# Antibody Fv variants against a Pseudomonadota toxin

The surface this Fv covers on its target, a toxin from Pseudomonadota, combines helical faces, a pair of strands with their connecting loop, and a loop toward the C-terminus. All structures and outcomes described here are computed predictions, and none is measured.

Target sequence: MPRFEFTAKAVEDLREIGRYTKQAWGIAQARRYREELELALRKLSLSPRVGLERDEIAPEVRSFTVASHIAFYLPRKDGITVLRLLHPNMDVERAFDLRTEKSQERA

Starting Fv: VH: QVQLVQSGAEVKKPGASVKVSCKASGYTFTSYVIHWVRQAPGQGLEWVGWIYPNNGRTFYAQKFRGRVTMTRDTSISTAYMELSRLRSDDTAVYYCARQDIYPPPLALDYWGRGTLVTVSS VL: QAVLTQPPSVSGAPGQRVTISCTGSSSIDLAFIPVHWYQQLPGTAPKLLIYGNDQRPSGVPDRFSGSKSGTSASLAITGLQAEDEADYYCQSLDNINGVTVFGGGTQLTVL

A model of the two together, with the target as the first chain:
């Protein structure tokens, strides 16, 4: 059965998502979003190579928008390893400690 | 109450530049993304790009890359979109719109009334 | 090329139900991402009508509803009224970069 797992950084991202969705909209909506996000990650684990290759971050890393976050992940034979869950407007360079380069936010 | 107040209509000649402003009030300007969306006469909505006022980060649609610059002045809660090397097919109403607070649903929950930019020889 | 496809027009009589579809192209799989709907009355700015597939903002009548099934989203309007005559746009993200994409728009005529 395809599966997904989280790195320590991704677990922290998931906690932060839970905190601010609860703070902004309350516990019920936070739970609804968490379920939506998990469902989308399960779907992604079934087709792990649909994401955009992000070699500028690290070899084999891919990204794909799931629910309302961008998942950065490694494909695996039996699913995915989620590295980060970032807001679409978040600074990827800061989140991954990258140097400045030309990217989509400069287009 | 949330408001996005845009600058007035502009008439420009081909080759010129235009800078449209969008002044926000009724919310924390630096906490929400501002999108720019245009609509040519009789046409649909076309996304131009966004700016995140918190850090000034921008992201532009490919069609406008190299001609559009989005900026903000957080001291007056104002976002700007500048479009250069204007062509007649840039004639449109330019809207600013607020993306609701992160996280989801990332909808455009409040819109300015639009700024008509007319490009004619 | 990321595209959201809508019918160019729909029509209905007062009191009837109409639906407007929204489907994604190759780089948009709506099964993964939310769809939002906007109403644009003649001569006005767009207004958020439905967000997160099926949520209504405060002030939007319950005769407007949204749904999503698989890779297709739908806006339904029941009890159609003359003031519903407007253009309707769906909006979502592409799956690759989270880039904003609007549908081509649907002109609703109330007969």
């Amino acid at each position: 059965m395809p599966r997904f797992e989280f790195t320590a950084k991704a677990v922290e991202d998931l906690r932060e998502i839970g905190r601010y969705t609860k703070q902004a909209w309350g516990i019920a909506q936070a739970r609804r979003y968490r379920e939506e996000l998990e469902l989308a990650l399960r779907k992604l684990s079934l087709s792990p190579r649909v994401g955009l290759e992000r070699d500028e971050i690290a070899p084999e890393v891919r990204s794909f928008t799931v629910a309302s976050h961008i998942a950065f992940y490694l494909p695996r034979k039996d699913g995915i390893t989620v590295l980060r869950l970032l807001h679409p407007n978040m600074d990827v360079e800061r989140a991954f400690d990258l140097r400045t380069e030309k990217s989509q936010e400069r287009a | 109450q949330v408001q996005l107040v845009q600058s007035g209509a502009e008439v420009k000649k081909p080759g010129a530049s235009v800078k449209v402003s969008c002044k926000a009030s009724g919310y924390t300007f630096t906490s929400y993304v501002i999108h720019w969306v245009r609509q040519a006469p009789g046409q649909g909505l076309e996304w131009v790009g966004w700016i995140y006022p918190n850090n000034g980060r921008t992201f532009y649609a490919q069609k406008f890359r190299g001609r559009v610059t989005m900026t903000r002045d957080t001291s007056i809660s104002t976002a700007y979109m500048e479009l250069s090397r204007l062509r007649s097919d840039d004639t449109a109403v330019y809207y600013c719109a607020r993306q609701d607070i992160y996280p989801p649903p990332l909808a455009l929950d409040y819109w300015g009334r639009g700024t008509l930019v007319t490009v004619s020889s | 090329q990321a595209v959201l496809t809508q019918p160019p027009s729909v029509s209905g009589a007062p009191g009837q139900r109409v639906t407007i579809s929204c489907t994604g192209s190759s780089s948009i799989d709506l099964a993964f991402i939310p769809v939002h709907w906007y109403q644009q009355l003649p001569g006005t700015a767009p207004k958020l009508l439905i967000y997160g597939n099926d949520q209504r903002p405060s002030g939007v009548p319950d005769r407007f509803s949204g749904s999503k099934s698989g890779t297709s989203a739908s806006l339904a309007i029941t009890g159609l009224q003359a003031e519903d005559e407007a253009d309707y746009y769906c909006q979502s993200l592409d799956n690759i970069n989270g880039v904003t994409v609007f549908g081509g728009g649907t002109q609703l005529t109330v007969l």

Numbering is sequential along each chain. Binder residues carry a VH or VL prefix, and unprefixed residues belong to the toxin. Each trial is built on, and compared with, the best design so far, called the reference.

## 1. VL D54G

VL D54, in CDR-L2, forms a salt bridge with R32 on a toxin helix. The glycine variant is a poorer predicted binder and is dropped. Its placement on the toxin is uncertain, but loss of the charge pair is a plausible cause.

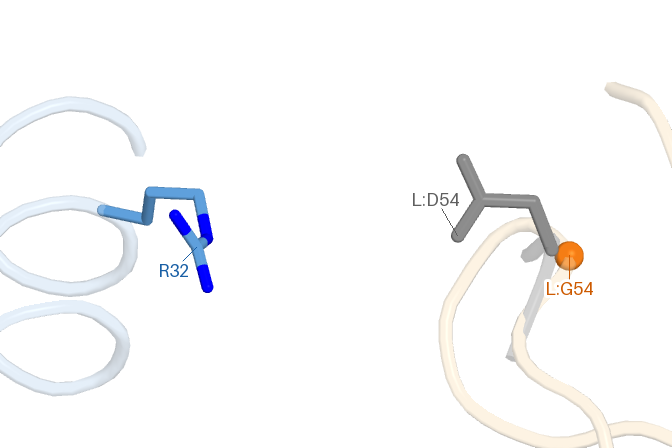
VL D54G beside R32, with the old side chain in gray, the new one in orange and toxin residues in blue. Throughout, dashed lines are the polar contacts of just the one model drawn; the text goes by what most predictions agree on, which may be fewer bonds.

## 2. VL I33V

VL I33, in CDR-L1, rests against strand residue T65. With valine the modelled interface improves, and this variant becomes the reference. Valine keeps the contact, while VL L93 and VL D94 also engage T65 and VL A31 packs against K43. One hydrogen bond from VL N95 to T65 is lost, as is the contact of VH P104 with W25. The smaller side chain may let CDR-L3 settle closer to the strand.

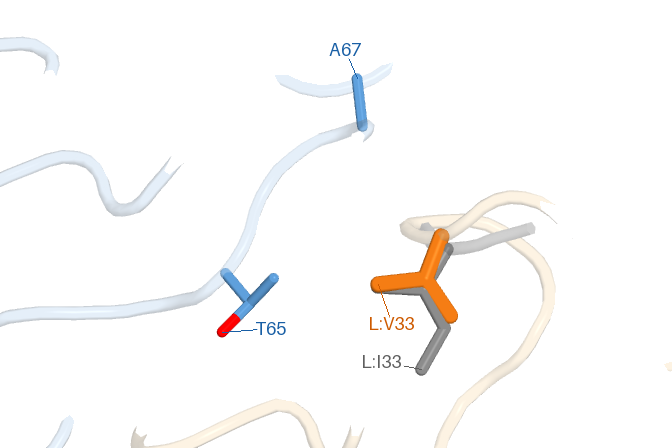
VL I33V with T65 and A67.

## 3. VH P104E

VH P104, in CDR-H3, lies against the ring of toxin Y33. Glutamate is predicted to weaken binding greatly, and no reliable complex emerges. The mutation probably both loosens the loop and puts a charge where a nonpolar ring fits.

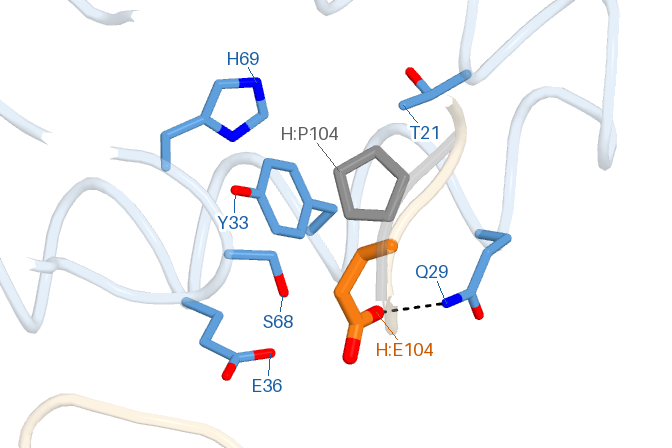
VH P104E among T21, Q29, Y33, E36, S68 and H69.

## 4. VL F32L

VL F32, in CDR-L1, sits among A40, K43, L44 and F64, and its backbone hydrogen-bonds to that of A67. With leucine, predicted binding is sharply reduced. The new contacts cannot be assigned, but hydrophobicity alone seems insufficient in this space between helix and strand.

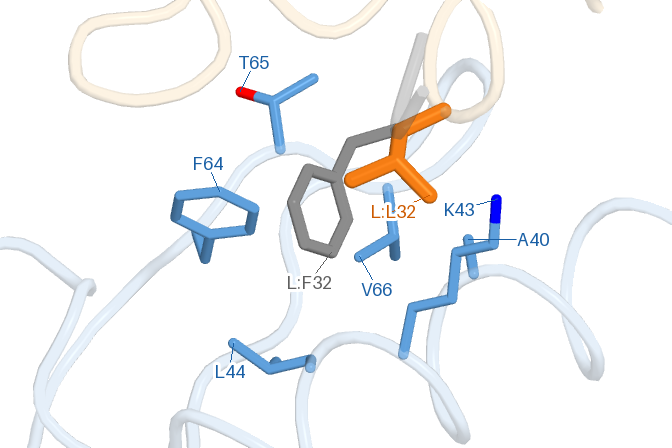
VL F32L with A40, K43, L44 and F64.

## 5. VH P103T

VH P103, in CDR-H3, touches A24 and W25. The threonine variant is expected to be a much weaker binder. It has no dependable position on the toxin, and a small polar side chain may be a poor partner for these largely nonpolar residues.

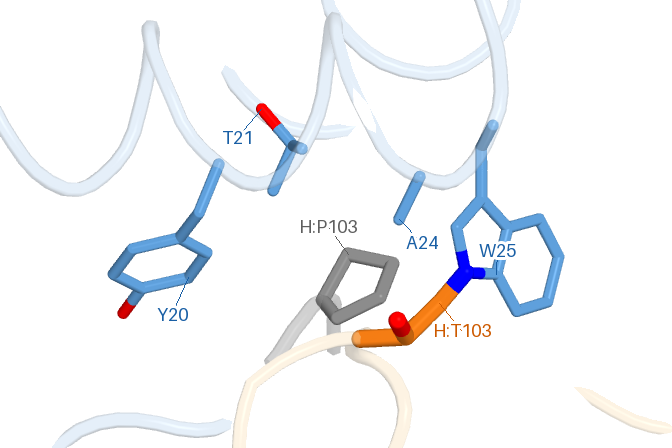
VH P103T near Y20, T21, A24 and W25.

## 6. VH P103F

The same proline, next to A24 and W25, becomes phenylalanine. Predicted binding is greatly improved, and the mutation is carried forward. The ring lies against W25 and Q29. Elsewhere VH P104 reaches T21 and VH R57 reaches M90, while VL A31 stops packing against K43. Broad aromatic contact with W25 is the likely gain.

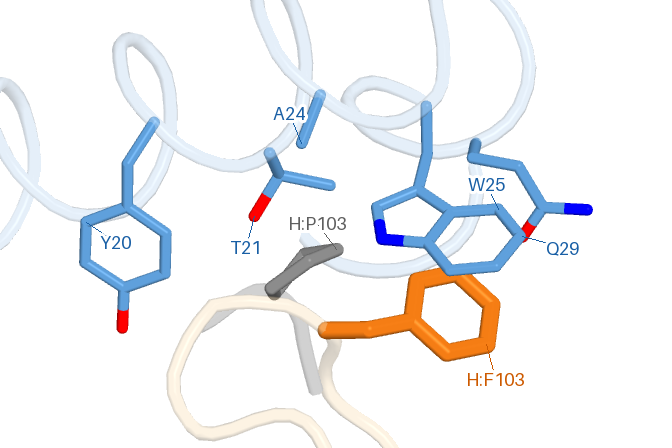
VH P103F with Y20, T21, A24, W25 and Q29.

## 7. VL F32V

Valine replaces the VL F32 ring that contacts A40, K43, L44 and F64. The result is a far poorer predicted binder, with no well-defined binding mode. A short, branched side chain presumably cannot span the distance from the helix to F64.

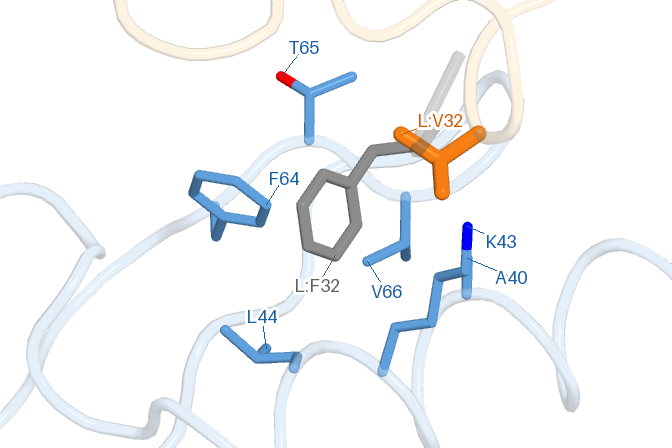
VL F32V beside A40, K43, L44 and F64.

## 8. VL N95L

VL N95, in CDR-L3, touches F64 and hydrogen-bonds to T65 through its backbone. With leucine the modelled interface deteriorates severely, leaving the Fv's position in doubt. Leucine has the same backbone groups, so the cause may be indirect: asparagine could support the loop shape that presents them to the strand.

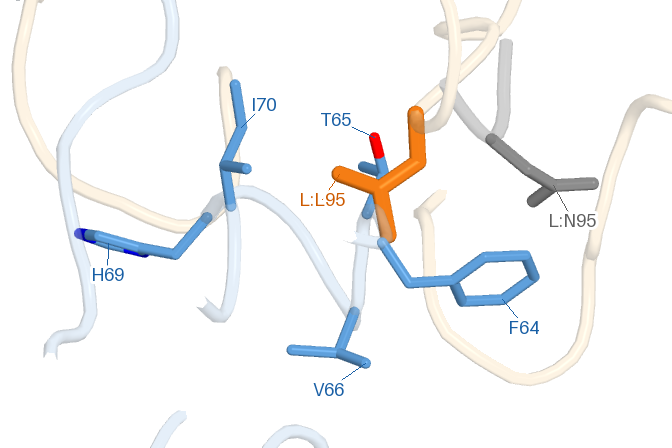
VL N95L laid onto the reference's pose, with F64, T65, V66, H69 and I70.

## 9. VL P34L

VL P34, in CDR-L1, contacts A67 in the loop between the toxin's strands. Leucine is predicted to strengthen binding and joins the reference. It retains A67 and extends to helix residues Y33 and E36, probably filling space that proline leaves open.

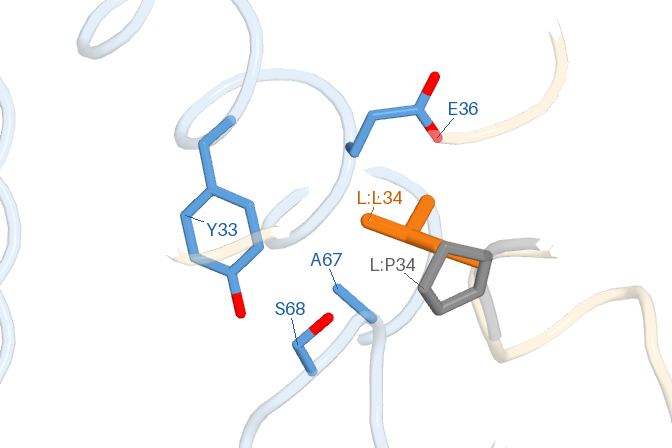
VL P34L with Y33, E36, A67 and S68.

## 10. VH F103D

VH F103 lies against W25 and Q29. With aspartate there, predicted binding is greatly reduced. The new side chain touches W25 and hydrogen-bonds to it, but loses Q29. That bond apparently cannot repay the lost aromatic surface and the cost of partly burying a charge.

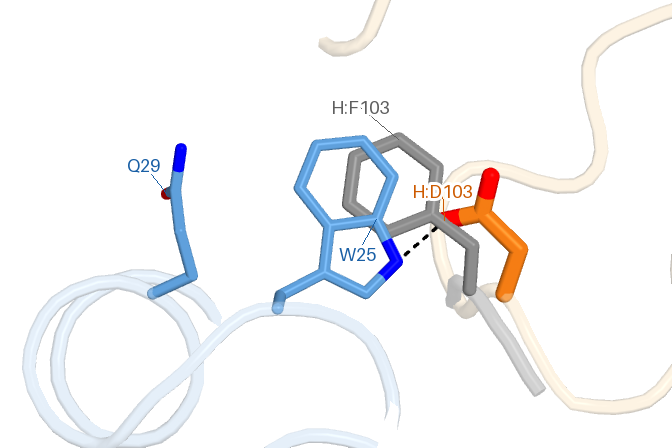
VH F103D beside W25 and Q29.

## 11. VH F103W

Tryptophan takes the place of VH F103 next to W25 and Q29. This variant is expected to be a weaker binder, so phenylalanine stays. The indole contacts A24 and W25 but not Q29, suggesting that the larger ring has to sit differently and fits less well.

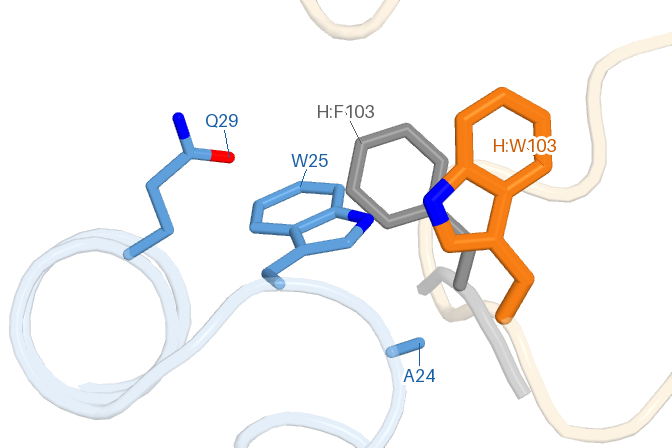
VH F103W with A24, W25 and Q29.

## 12. VH Y102W

VH Y102, in CDR-H3, leans on helix residue Y20. With tryptophan, predicted binding is essentially unchanged, and the reference keeps tyrosine. The Y20 contact persists, and VH I101 picks up M90. Either aromatic ring seems able to serve here.

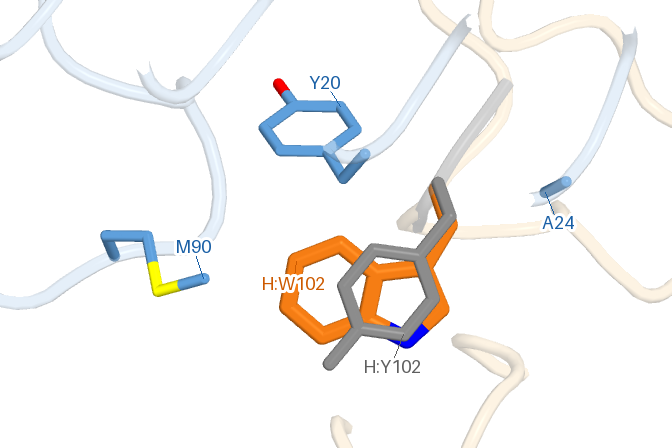
VH Y102W near Y20, A24 and M90.

## 13. VL V33A

VL V33, which touches T65, is shortened to alanine. The modelled interface deteriorates markedly. Alanine only grazes T65 and A67, and VL G98 loses its backbone hydrogen bond to T65. Together with trial 2, this suggests a size optimum, with alanine too small and isoleucine larger than ideal.

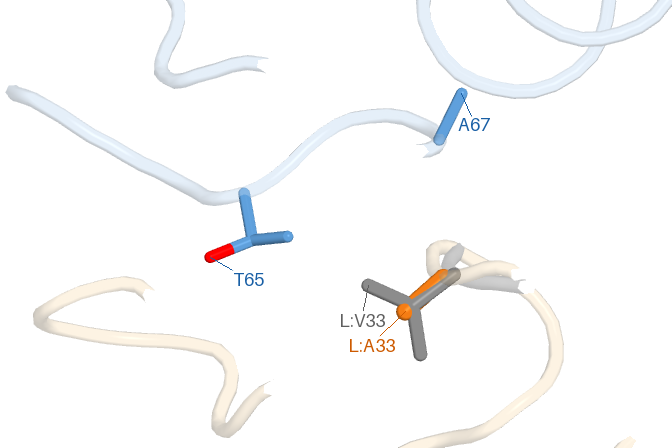
VL V33A beside T65 and A67.

## 14. VH Y102I

Isoleucine replaces the VH Y102 ring beside Y20. The variant is a much poorer predicted binder. Y20 is still contacted, but VH P104 loses its backbone hydrogen bond to S68 and cedes its T21 contact to VH F103. A β-branched residue in place of a flat ring may shift the neighbouring part of the loop.

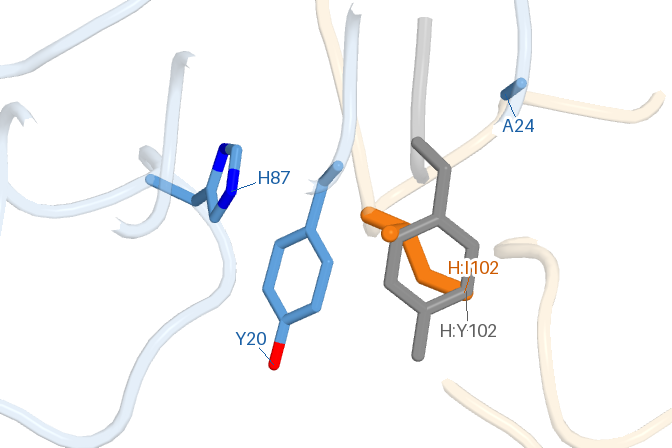
VH Y102I with Y20, A24 and H87.

## 15. VL F32L

The mutation from trial 4 recurs in a reference that has since gained VH P103F and VL P34L. Here VL F32 contacts K43, L44 and F64 and pairs with the backbone of A67. Leucine is again predicted to weaken binding severely, and the bound arrangement is unresolved. The gains elsewhere apparently do not make the ring dispensable.

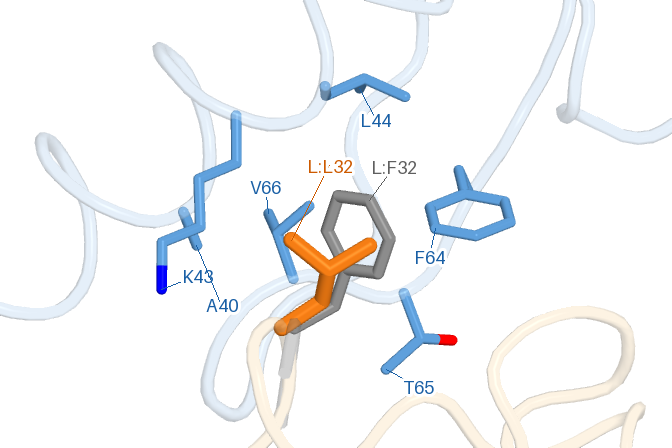
VL F32L among A40, K43, L44, F64, T65 and V66.

## 16. VL F32R

Arginine replaces VL F32 alongside K43, L44 and F64. The variant is expected to be a far weaker binder and cannot be placed reliably. Besides removing the ring, the mutation would bring a positive charge close to K43 and into a mostly hydrophobic site, both likely costs.

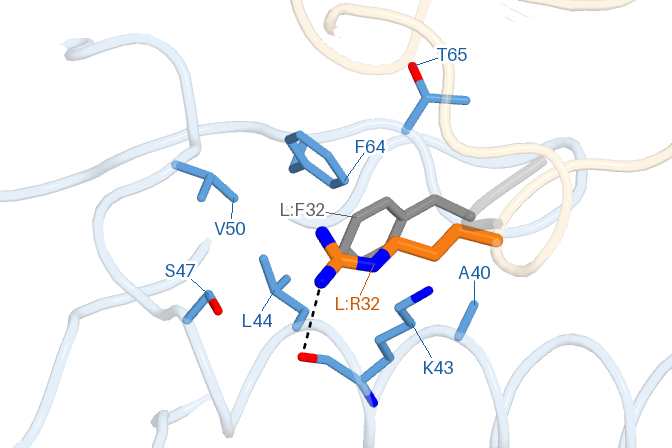
VL F32R with A40, K43, L44, S47, V50 and F64.

## 17. VH I101N

VH I101, in CDR-H3, packs against loop residue H87 and makes a backbone hydrogen bond to it. With asparagine, predicted binding is strongly reduced. The new residue only brushes H87 and N89. VH F103 trades Q29 for A24, VH P105 and VL Y51 meet W25, and VL L93 leaves S68. These scattered changes suggest that isoleucine helps to position CDR-H3.

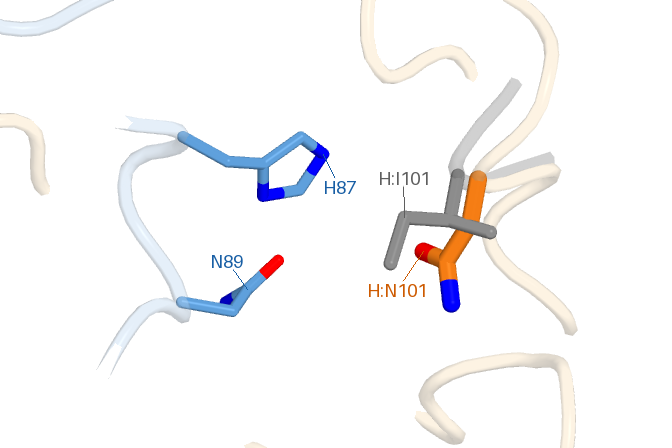
VH I101N beside H87 and N89.

## 18. VH I101L

VH I101, the partner of H87, becomes its isomer leucine. The modelled interface deteriorates greatly. Leucine makes no consistent contact with the toxin, although VH P104 gains H69 and VL I96 gains F64. Neither leucine nor asparagine is β-branched, so isoleucine's shape may matter beyond its hydrophobicity.

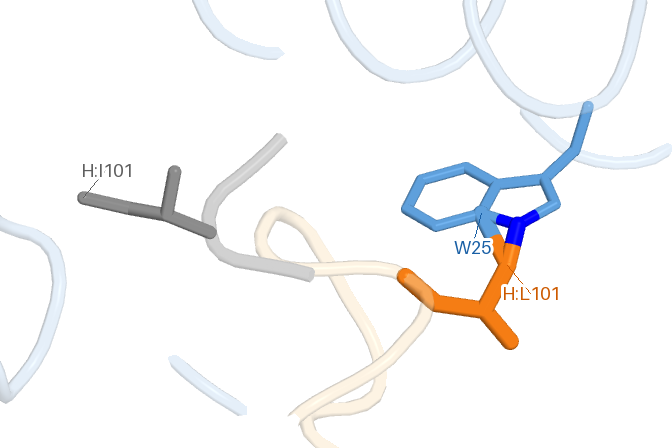
VH I101L with W25, showing the reference binder laid onto the variant's pose.

## The best design

The last reference carries VH P103F and VL I33V/P34L. It is expected to be a much stronger binder than the starting Fv, and its interface is modelled with confidence.

Final Fv: VH: QVQLVQSGAEVKKPGASVKVSCKASGYTFTSYVIHWVRQAPGQGLEWVGWIYPNNGRTFYAQKFRGRVTMTRDTSISTAYMELSRLRSDDTAVYYCARQDIYFPPLALDYWGRGTLVTVSS VL: QAVLTQPPSVSGAPGQRVTISCTGSSSIDLAFVLVHWYQQLPGTAPKLLIYGNDQRPSGVPDRFSGSKSGTSASLAITGLQAEDEADYYCQSLDNINGVTVFGGGTQLTVL

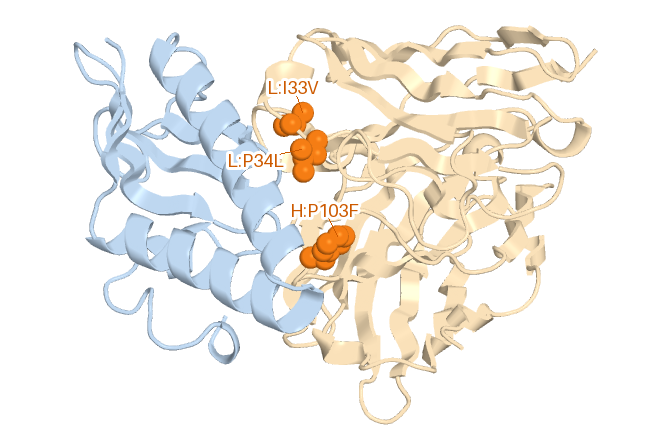
The whole final complex, with the toxin in pale blue, the Fv in pale orange and side chains that differ from the start as orange spheres.

## What the toxin wants from a binder

In CDR-H3, the predictions favor rings facing the toxin's helical aromatics: phenylalanine at VH 103 against W25, tyrosine or tryptophan at VH 102 against Y20, and proline at VH 104 against Y33. Beside H87, they favor isoleucine at VH 101.

In the light chain, they favor phenylalanine at VL 32 among K43, L44 and F64, valine at VL 33 on T65, and leucine at VL 34 bridging A67 and the helix. Asparagine is preferred to leucine at VL 95, whose backbone pairs with T65. Aspartate is preferred to glycine at VL 54, although in the final model it is VL Q55 that engages R32.

The predictions argue against charged or small polar side chains at the nonpolar contacts, against aliphatic replacements for the rings at VL 32 and VH 102, and against trimming VL 33 to alanine. Shape matters even among similar residues, since leucine for isoleucine at VH 101 and tryptophan for phenylalanine at VH 103 both reduce predicted binding.